# Fitting a minibinder to a YhgA-like domain

A surface that mixes hydrophobic side chains, charged groups and exposed backbone poses a chemical problem: a partner must cover the nonpolar parts without leaving buried polar groups unpaired. Such a surface, built from helices and a short strand, was the site on a putative transposase from Clostridia, a YhgA-like domain-containing protein.

Target sequence: MVEFRGRPVHTFPYLVIRLWEYAEAIASGELRELAPLLILLTEEKEEKVLARSRELILASRDEKWRANALSAAITVARRYFPKELLLKFFREELRMLHEADIVQDWINEGFEKGMEKGIEKGIEKGEVRAIREDIVDMLSERLGMVKTGIGKKLAAIDDPAVLRSLHRKSIKVESVEEFSRLLEKV

Starting 66-residue minibinder: MSRRFVSKDDAAAVLEHFARALPPGFRARFEPFDDDGDLVSFLVQVNEDGTATVTELSEEDLEALR

Predicted starting complex, target first:
């Protein structure tokens, strides 16, 4: 049976974990099971936060949980810190995990998956998507319905600098046709 | 400049990886952040074989889970 805040979690329909509310409780050790996520929840991404997560994880006597939690913490931290820094910062913990055969595959898979799905894909994808939506919203609010090829052309543009320039221009153009002409020059 | 808020795809990927540290049978709704007043909610579920699923929940899904 697994517990969270002293409650069994194996059969509950809907325990709700609002991560943004828990940074202090995690950092204090009250919710140490969430320690790998702490760096995600702090405003400043500093090594002292990594150190606190490590301290909380290593306090556990559960070796399997520690290995999984360390893997998760490093993967989450990779979103904010260079790989070389993390390898140095967690050097002893990584050596310990490499000596545990059962965990090696999990570390390799998790680290690679986190990098592939994490910082590069998610942040870039979200930023570009948000700018495209802002452009369409601006044109729609100012100039009326924009259900033409503009959305399709914007979806083909992945450069945030180009999209930000188009967003600034969407504030100034006097017609959807004028904006469409700007898109043709991109 | 701070990168406090990650995309929904980032949150899902983080939760998928983190769920590997959770026991089989674990099931909970995670809300990793409040994106400009819009709740982002995921159902995290760890199967008996230790594999994990993370599903973004729509507003309709949330009503059904109440």
């Amino acid at each position: 049976m697994v517990e969270f805040r002293g409650r069994p979690v194996h059969t509950f329909p809907y325990l709700v974990i609002r991560l943004w509310e828990y940074a202090e409780a995690i950092a204090s050790g009250e919710l140490r099971e969430l320690a790998p996520l702490l760096i995600l929840l702090t405003e400043e991404k500093e090594e002292k936060v990594l150190a606190r997560s490590r301290e909380l994880i290593l306090a556990s006597r559960d070796e399997k949980w520690r290995a999984n939690a360390l893997s998760a913490a490093i993967t989450v931290a990779r979103r904010y810190f260079p790989k070389e820094l993390l390898l140095k910062f967690f050097r002893e913990e990584l050596r310990m995990l490499h000596e545990a055969d059962i965990v090696q595959d999990w570390i390799n898979e998790g680290f690679e998956k986190g990098m592939e799905k994490g910082i590069e894909k998610g942040i870039e994808k979200g930023e570009v998507r948000a700018i495209r939506e802002d452009i369409v919203d601006m044109l729609s609010e100012r100039l009326g319905m924009v259900k033409t090829g503009i959305g399709k052309k914007l979806a083909a543009i992945d450069d945030p600098a180009v999209l930000r320039s188009l967003h600034r221009k969407s504030i100034k153009v006097e017609s959807v046709e004028e904006f469409s002409r700007l898109l043709e020059k991109v | 400049m701070s990168r406090r808020f990650v995309s929904k795809d980032d949150a899902a990927a983080v939760l998928e990886h983190f769920a590997r540290a959770l026991p089989p049978g674990f099931r909970a709704r995670f809300e990793p952040f409040d994106d400009d007043g819009d709740l982002v909610s995921f159902l995290v579920q760890v199967n008996e074989d230790g594999t994990a699923t993370v599903t973004e929940l729509s507003e309709e899904d949330l009503e059904a889970l109440r």

All structures and binding outcomes were computed, and none was tested at the bench. Each design introduced swaps into the best binder so far, the current lead, and was compared with it.

## The first helix and strand

The first design combined H17E and P32L, and predicted binding improved. The starting binder could not be placed reliably, but now E17, in its first helix, rested against target T75, and L32, in its first strand, against target L19. Replacing proline restores a backbone NH and may have steadied the strand, although the two effects could not be separated. Both swaps were kept.

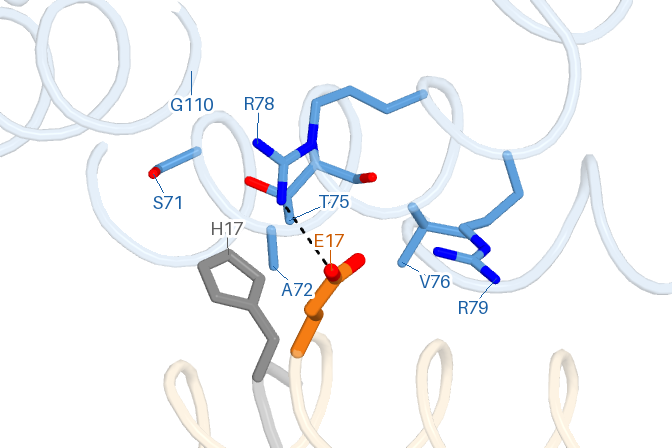
H17E is shown near target S71, T75 and R79, with the old side chain gray, the new one orange and target residues blue. Dashes in these pictures mark polar contacts in a single prediction; the text counts only contacts that most of the models share.

R27L with E31Q left predicted binding unchanged. Binder position 27 moved from target Y14 to P13. Q31 lost the salt bridge to target R18 but preserved the backbone hydrogen bonds to I17 and L19, suggesting that strand pairing mattered more than charge here. Neither swap was adopted.

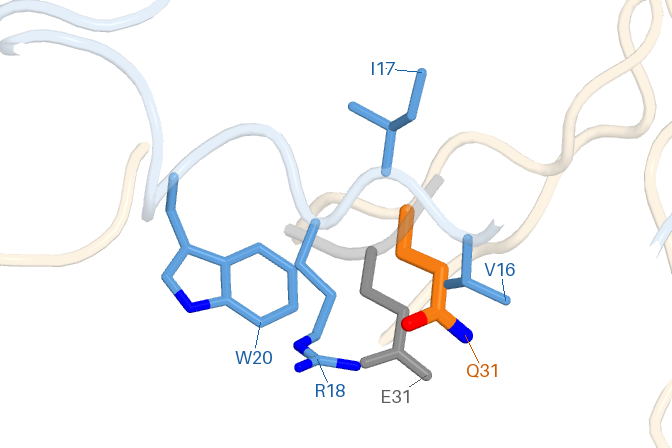
E31Q is shown with target V16, I17, R18 and W20.

## The helix and its flanking loops

Predicted binding was also unchanged by S2P, F5R, E17Q and L39I together. The binder shifted, and P2 lacked serine's faint contact with target E43. F5 had lain against target W20, L40 and L41, whereas R5 only grazed R79 and Y80. Q17 sat loosely near target T75, and I39 still met target W20. The contacts did not explain why this loosening was tolerated, and the current lead stood.

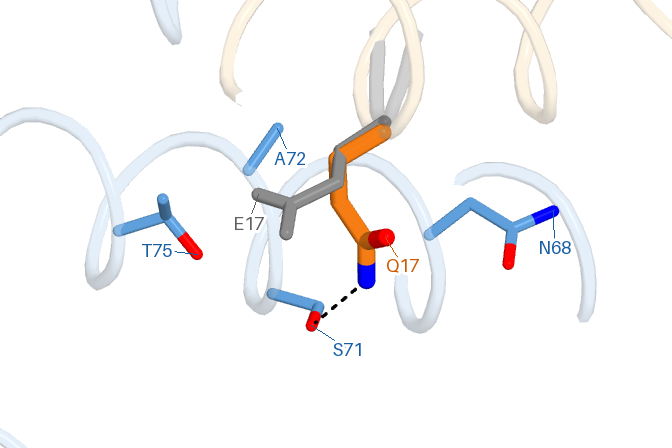
E17Q is shown near target N68, S71, A72 and T75, with the old binder overlaid on the new pose.

M1S and P23S, both in loops, made no appreciable difference to predicted binding and were dropped. The pose moved, exchanging a glancing contact between binder M1 and target E43 for one between binder S23 and target E116. Both positions appeared peripheral.

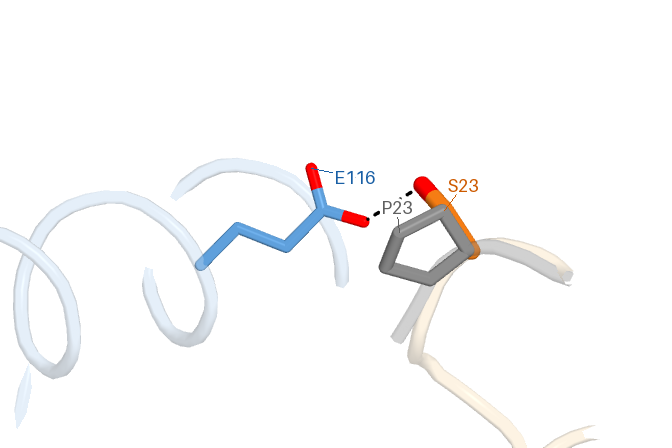
P23S is shown beside target E116, with the old binder overlaid on the new pose.

## The strand pairing near target Y14

With V14I and R29E, predicted binding was stronger. The larger I14 retained target V76 and also reached R79. E29 maintained the backbone pairing with target L15 and I17 while adding packing and a hydrogen bond to Y14, whose hydroxyl is a natural partner for a carboxylate. Either gain could have been responsible, and both swaps entered the current lead.

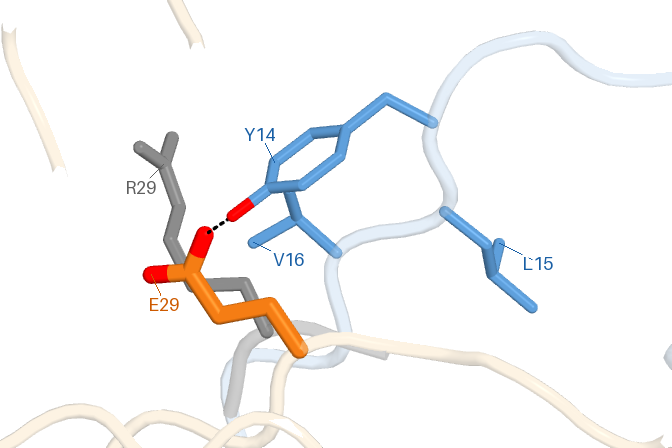
R29E is shown with target Y14, L15 and V16.

Combining F5R with the reversal E29R reduced predicted binding. R5 gave up the hydrophobic cluster of target W20, L40 and L41, and R29 lost target Y14, although binder I14 gained target L40. Because F5R had been tolerated in another combination, the reversal was a plausible but unproven cause. The pair was discarded.

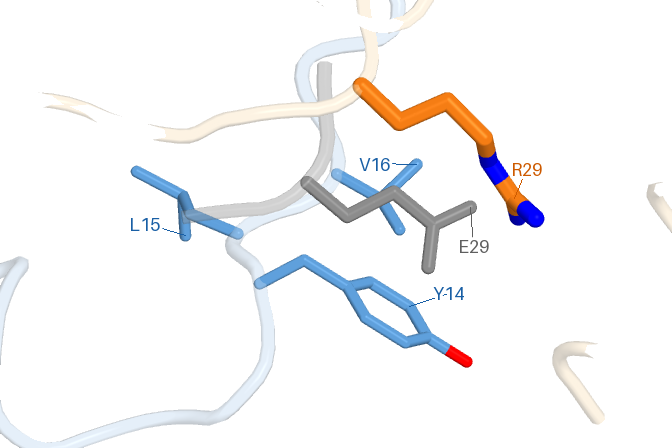
E29R is shown with target Y14, L15 and V16.

## The helix against target L37 and N68

A21E with L32W weakened predicted binding and was not retained. Binder A21 had nestled against target N68 and hydrogen-bonded through its backbone to W65. E21 merely skimmed these residues, along with target A69 and the like-charged E33. W32 added target L40, but the pose shifted and binder F5 lost target W20 and L41. Either larger side chain might have displaced the binder.

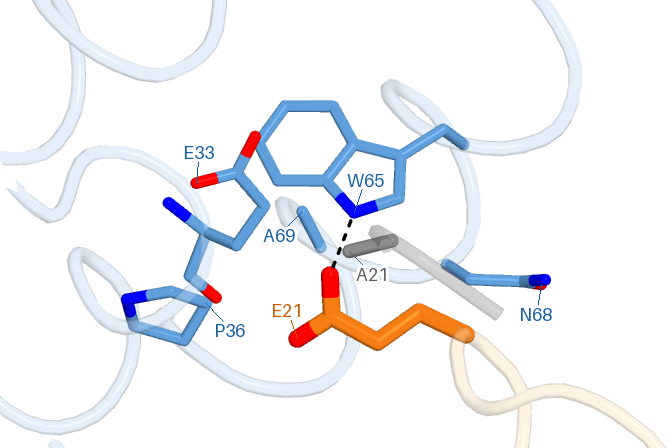
A21E is shown among target E33, W65, N68 and A69.

Predicted binding fell with F18W and P24V, so both were left behind. Binder F18 had occupied a hydrophobic patch formed by target L34, P36 and L37. W18 stayed there and hydrogen-bonded to the target's E33 backbone, but the bond between binder A21 and target W65 disappeared. Position 24 made no lasting contact in either form. The indole may have crowded the helix, or the loop may have missed proline's rigidity.

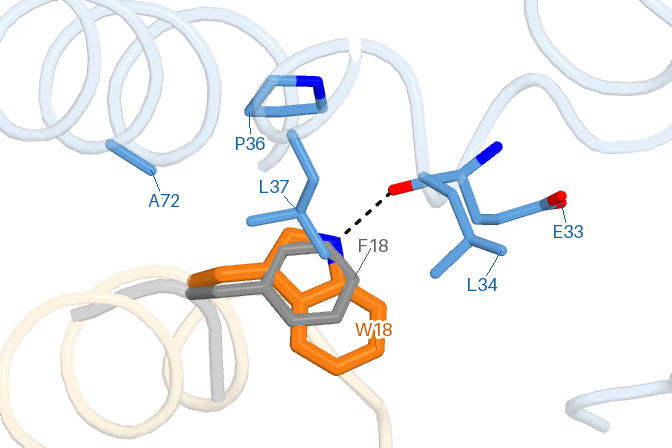
F18W is shown with target E33, L34, P36 and L37, with the old binder overlaid on the new pose.

A21Y alone gave weaker predicted binding and was rejected. Tyrosine lay against target N68 and A72, but the bond to W65 was gone. As the binder moved, its E17 lost a hydrogen bond to target S71 and its F5 lost target L40, while its R3 and I14 gained contacts. This isolated swap suggested that position 21 had little room for bulk.

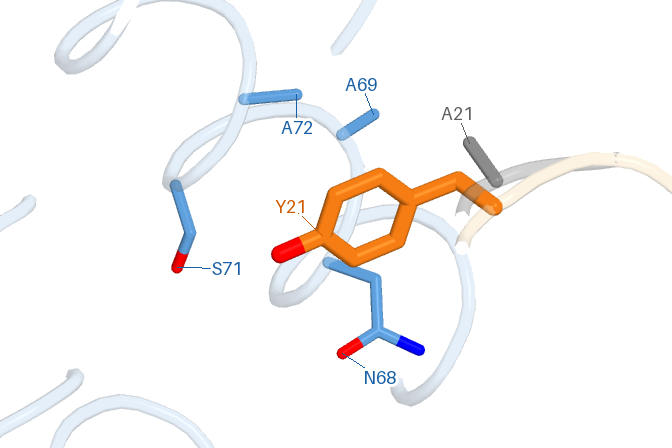
A21Y is shown near target N68, S71 and A72, with the old binder overlaid on the new pose.

For F18Y with G25N, predicted binding held level. Y18 covered the same hydrophobic patch and hydrogen-bonded to the target's E33 backbone, while binder R20 gained target N68 and position 25 remained unengaged. Tyrosine seemed an acceptable substitute, but the current lead was retained.

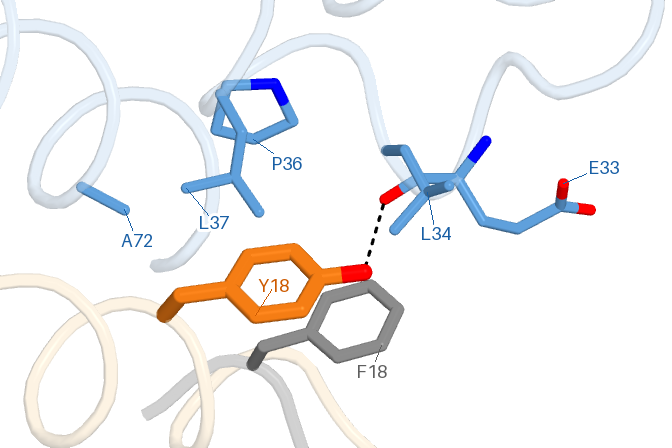
F18Y is shown with target E33, L34, P36 and L37.

## The start of the strand and the polar side of the helix

R27E and A28V left predicted binding much as it was, and neither went forward. E27 left target L15 to reach V9 and H10 and hydrogen-bond to the backbone of H10 and T11. V28 met target L15 and I17, as alanine had. The new polar bonds may only have repaid the cost of displacing water.

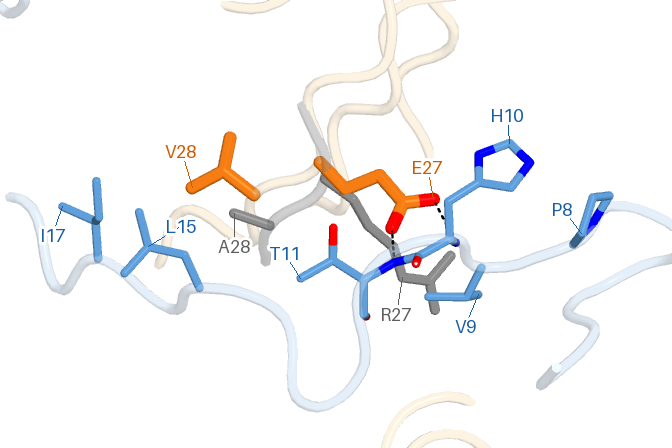
R27E and A28V are shown with target V9, H10, T11, L15 and I17.

Pairing A13E with A28G improved predicted binding. Binder A13 had scarcely reached target R79, whereas E13 formed salt bridges with both R78 and R79. G28 surrendered most of alanine's packing, although binder F26 picked up target L15. Charge complementarity was the likelier explanation, but neither swap was tested alone. Both were carried forward.

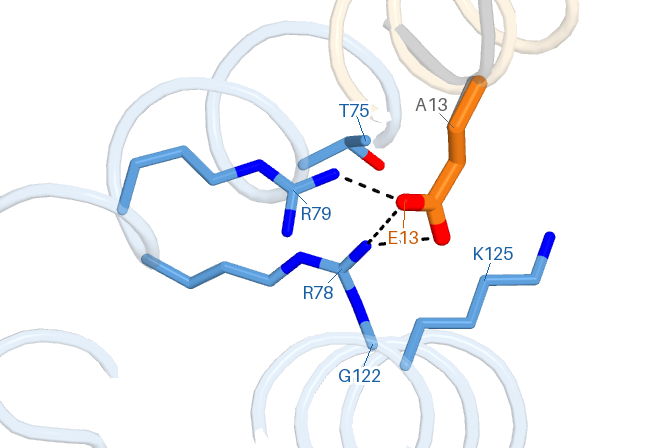
A13E is shown near target R78 and R79, with the old binder overlaid on the new pose.

The conservative swap R20K strengthened predicted binding and joined the current lead. Like arginine, lysine lay against target N68 and hydrogen-bonded to it through the backbone. Binder F5 and F26 lost target L40 and L15, respectively, so the contacts offered no explanation for the gain.

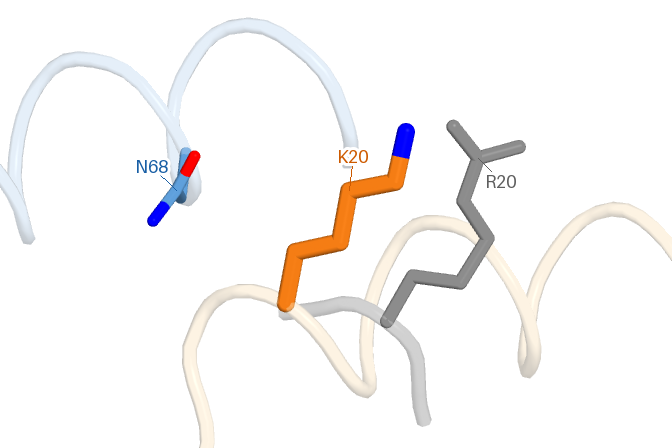
R20K is shown beside target N68.

## The helix face and the N-terminal loop

F18P with R27F reduced predicted binding sharply, and the design was abandoned. F27 still met target Y14, but P18 lost target E33, L34 and P36. The pose shifted, and binder E17 came away from target S71 and T75. Proline was the probable cause, since it both removed an aromatic ring and lacks the NH needed for helical hydrogen bonding.

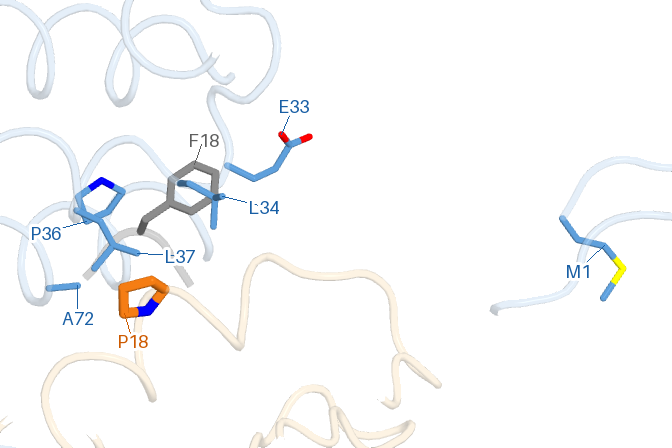
F18P is shown with target E33, L34, P36, L37 and A72.

Predicted binding was weaker after R4P, which was not kept. Neither residue contacted the target persistently, and binder F26 regained target L15. The contacts left the decline unexplained, though proline may have restricted the loop unfavorably.

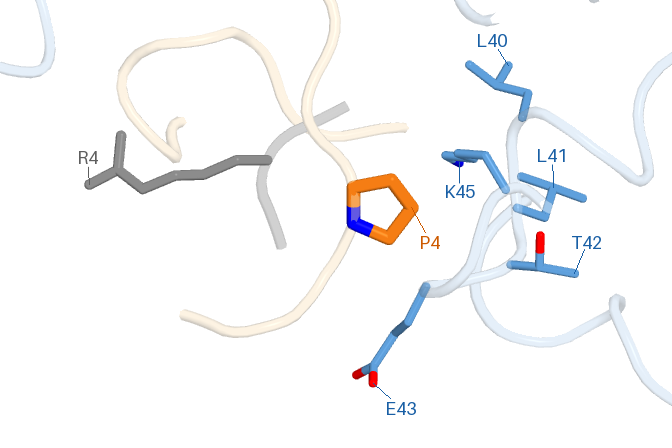
R4P is shown near target L41, T42 and E43, with the old binder overlaid on the new pose.

A design carrying F5R, A21T, L39V and L62V had stronger predicted binding and became the current lead. R5 lost target W20 and only brushed Y80, but in the shifted pose binder R3 gained a backbone hydrogen bond to target K45, and binder R4 settled against target L41. T21 lost the hydrogen bond to target W65 yet extended its packing to A69, consistent with room for a modestly larger side chain. V39 retained target W20, and position 62 stayed outside the interface. No single swap could be credited.

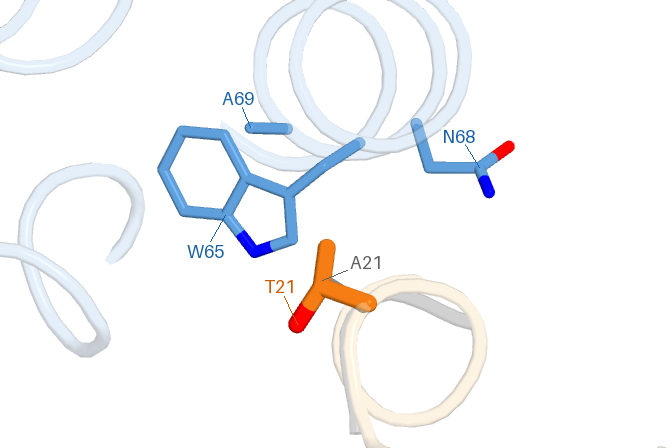
A21T is shown with target W65, N68 and A69.

## The assembled interface

That design was the best overall, with far stronger predicted binding than the start.

Final sequence: MSRRRVSKDDAAEILEEFAKTLPPGFRGEFELFDDDGDVVSFLVQVNEDGTATVTELSEEDVEALR

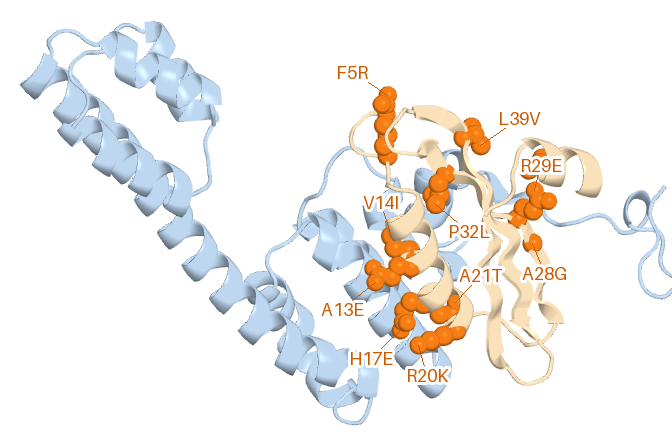
The final complex is shown with the target pale blue, the binder pale orange and side chains that differ from the start as orange spheres.

The predictions favored a binder strand paired through positions 29 and 31 with the backbone of target L15, I17 and L19. Hydrophobic binder residues flanked this pairing, with F30 and L32 on target L19, and F33 and V39 on target W20. Glutamate appeared preferable to arginine at 29, although its bond to target Y14 did not persist in the final model.

Along the binder helix, they favored acidic residues at 10 and 13 facing the target's R78 and R79 patch, an aliphatic residue at 14 against target L40 and V76, and glutamate at 17 beside target S71. Phenylalanine or tyrosine suited position 18, over target L34, P36 and L37, while lysine at 20 and a small residue at 21 suited the surface around target N68. Binder R3 and R4 extended the interface to the target loop around E43. The predictions argued against proline at binder positions 4 and 18, large side chains at 21 and, less certainly, tryptophan at 18 or 32.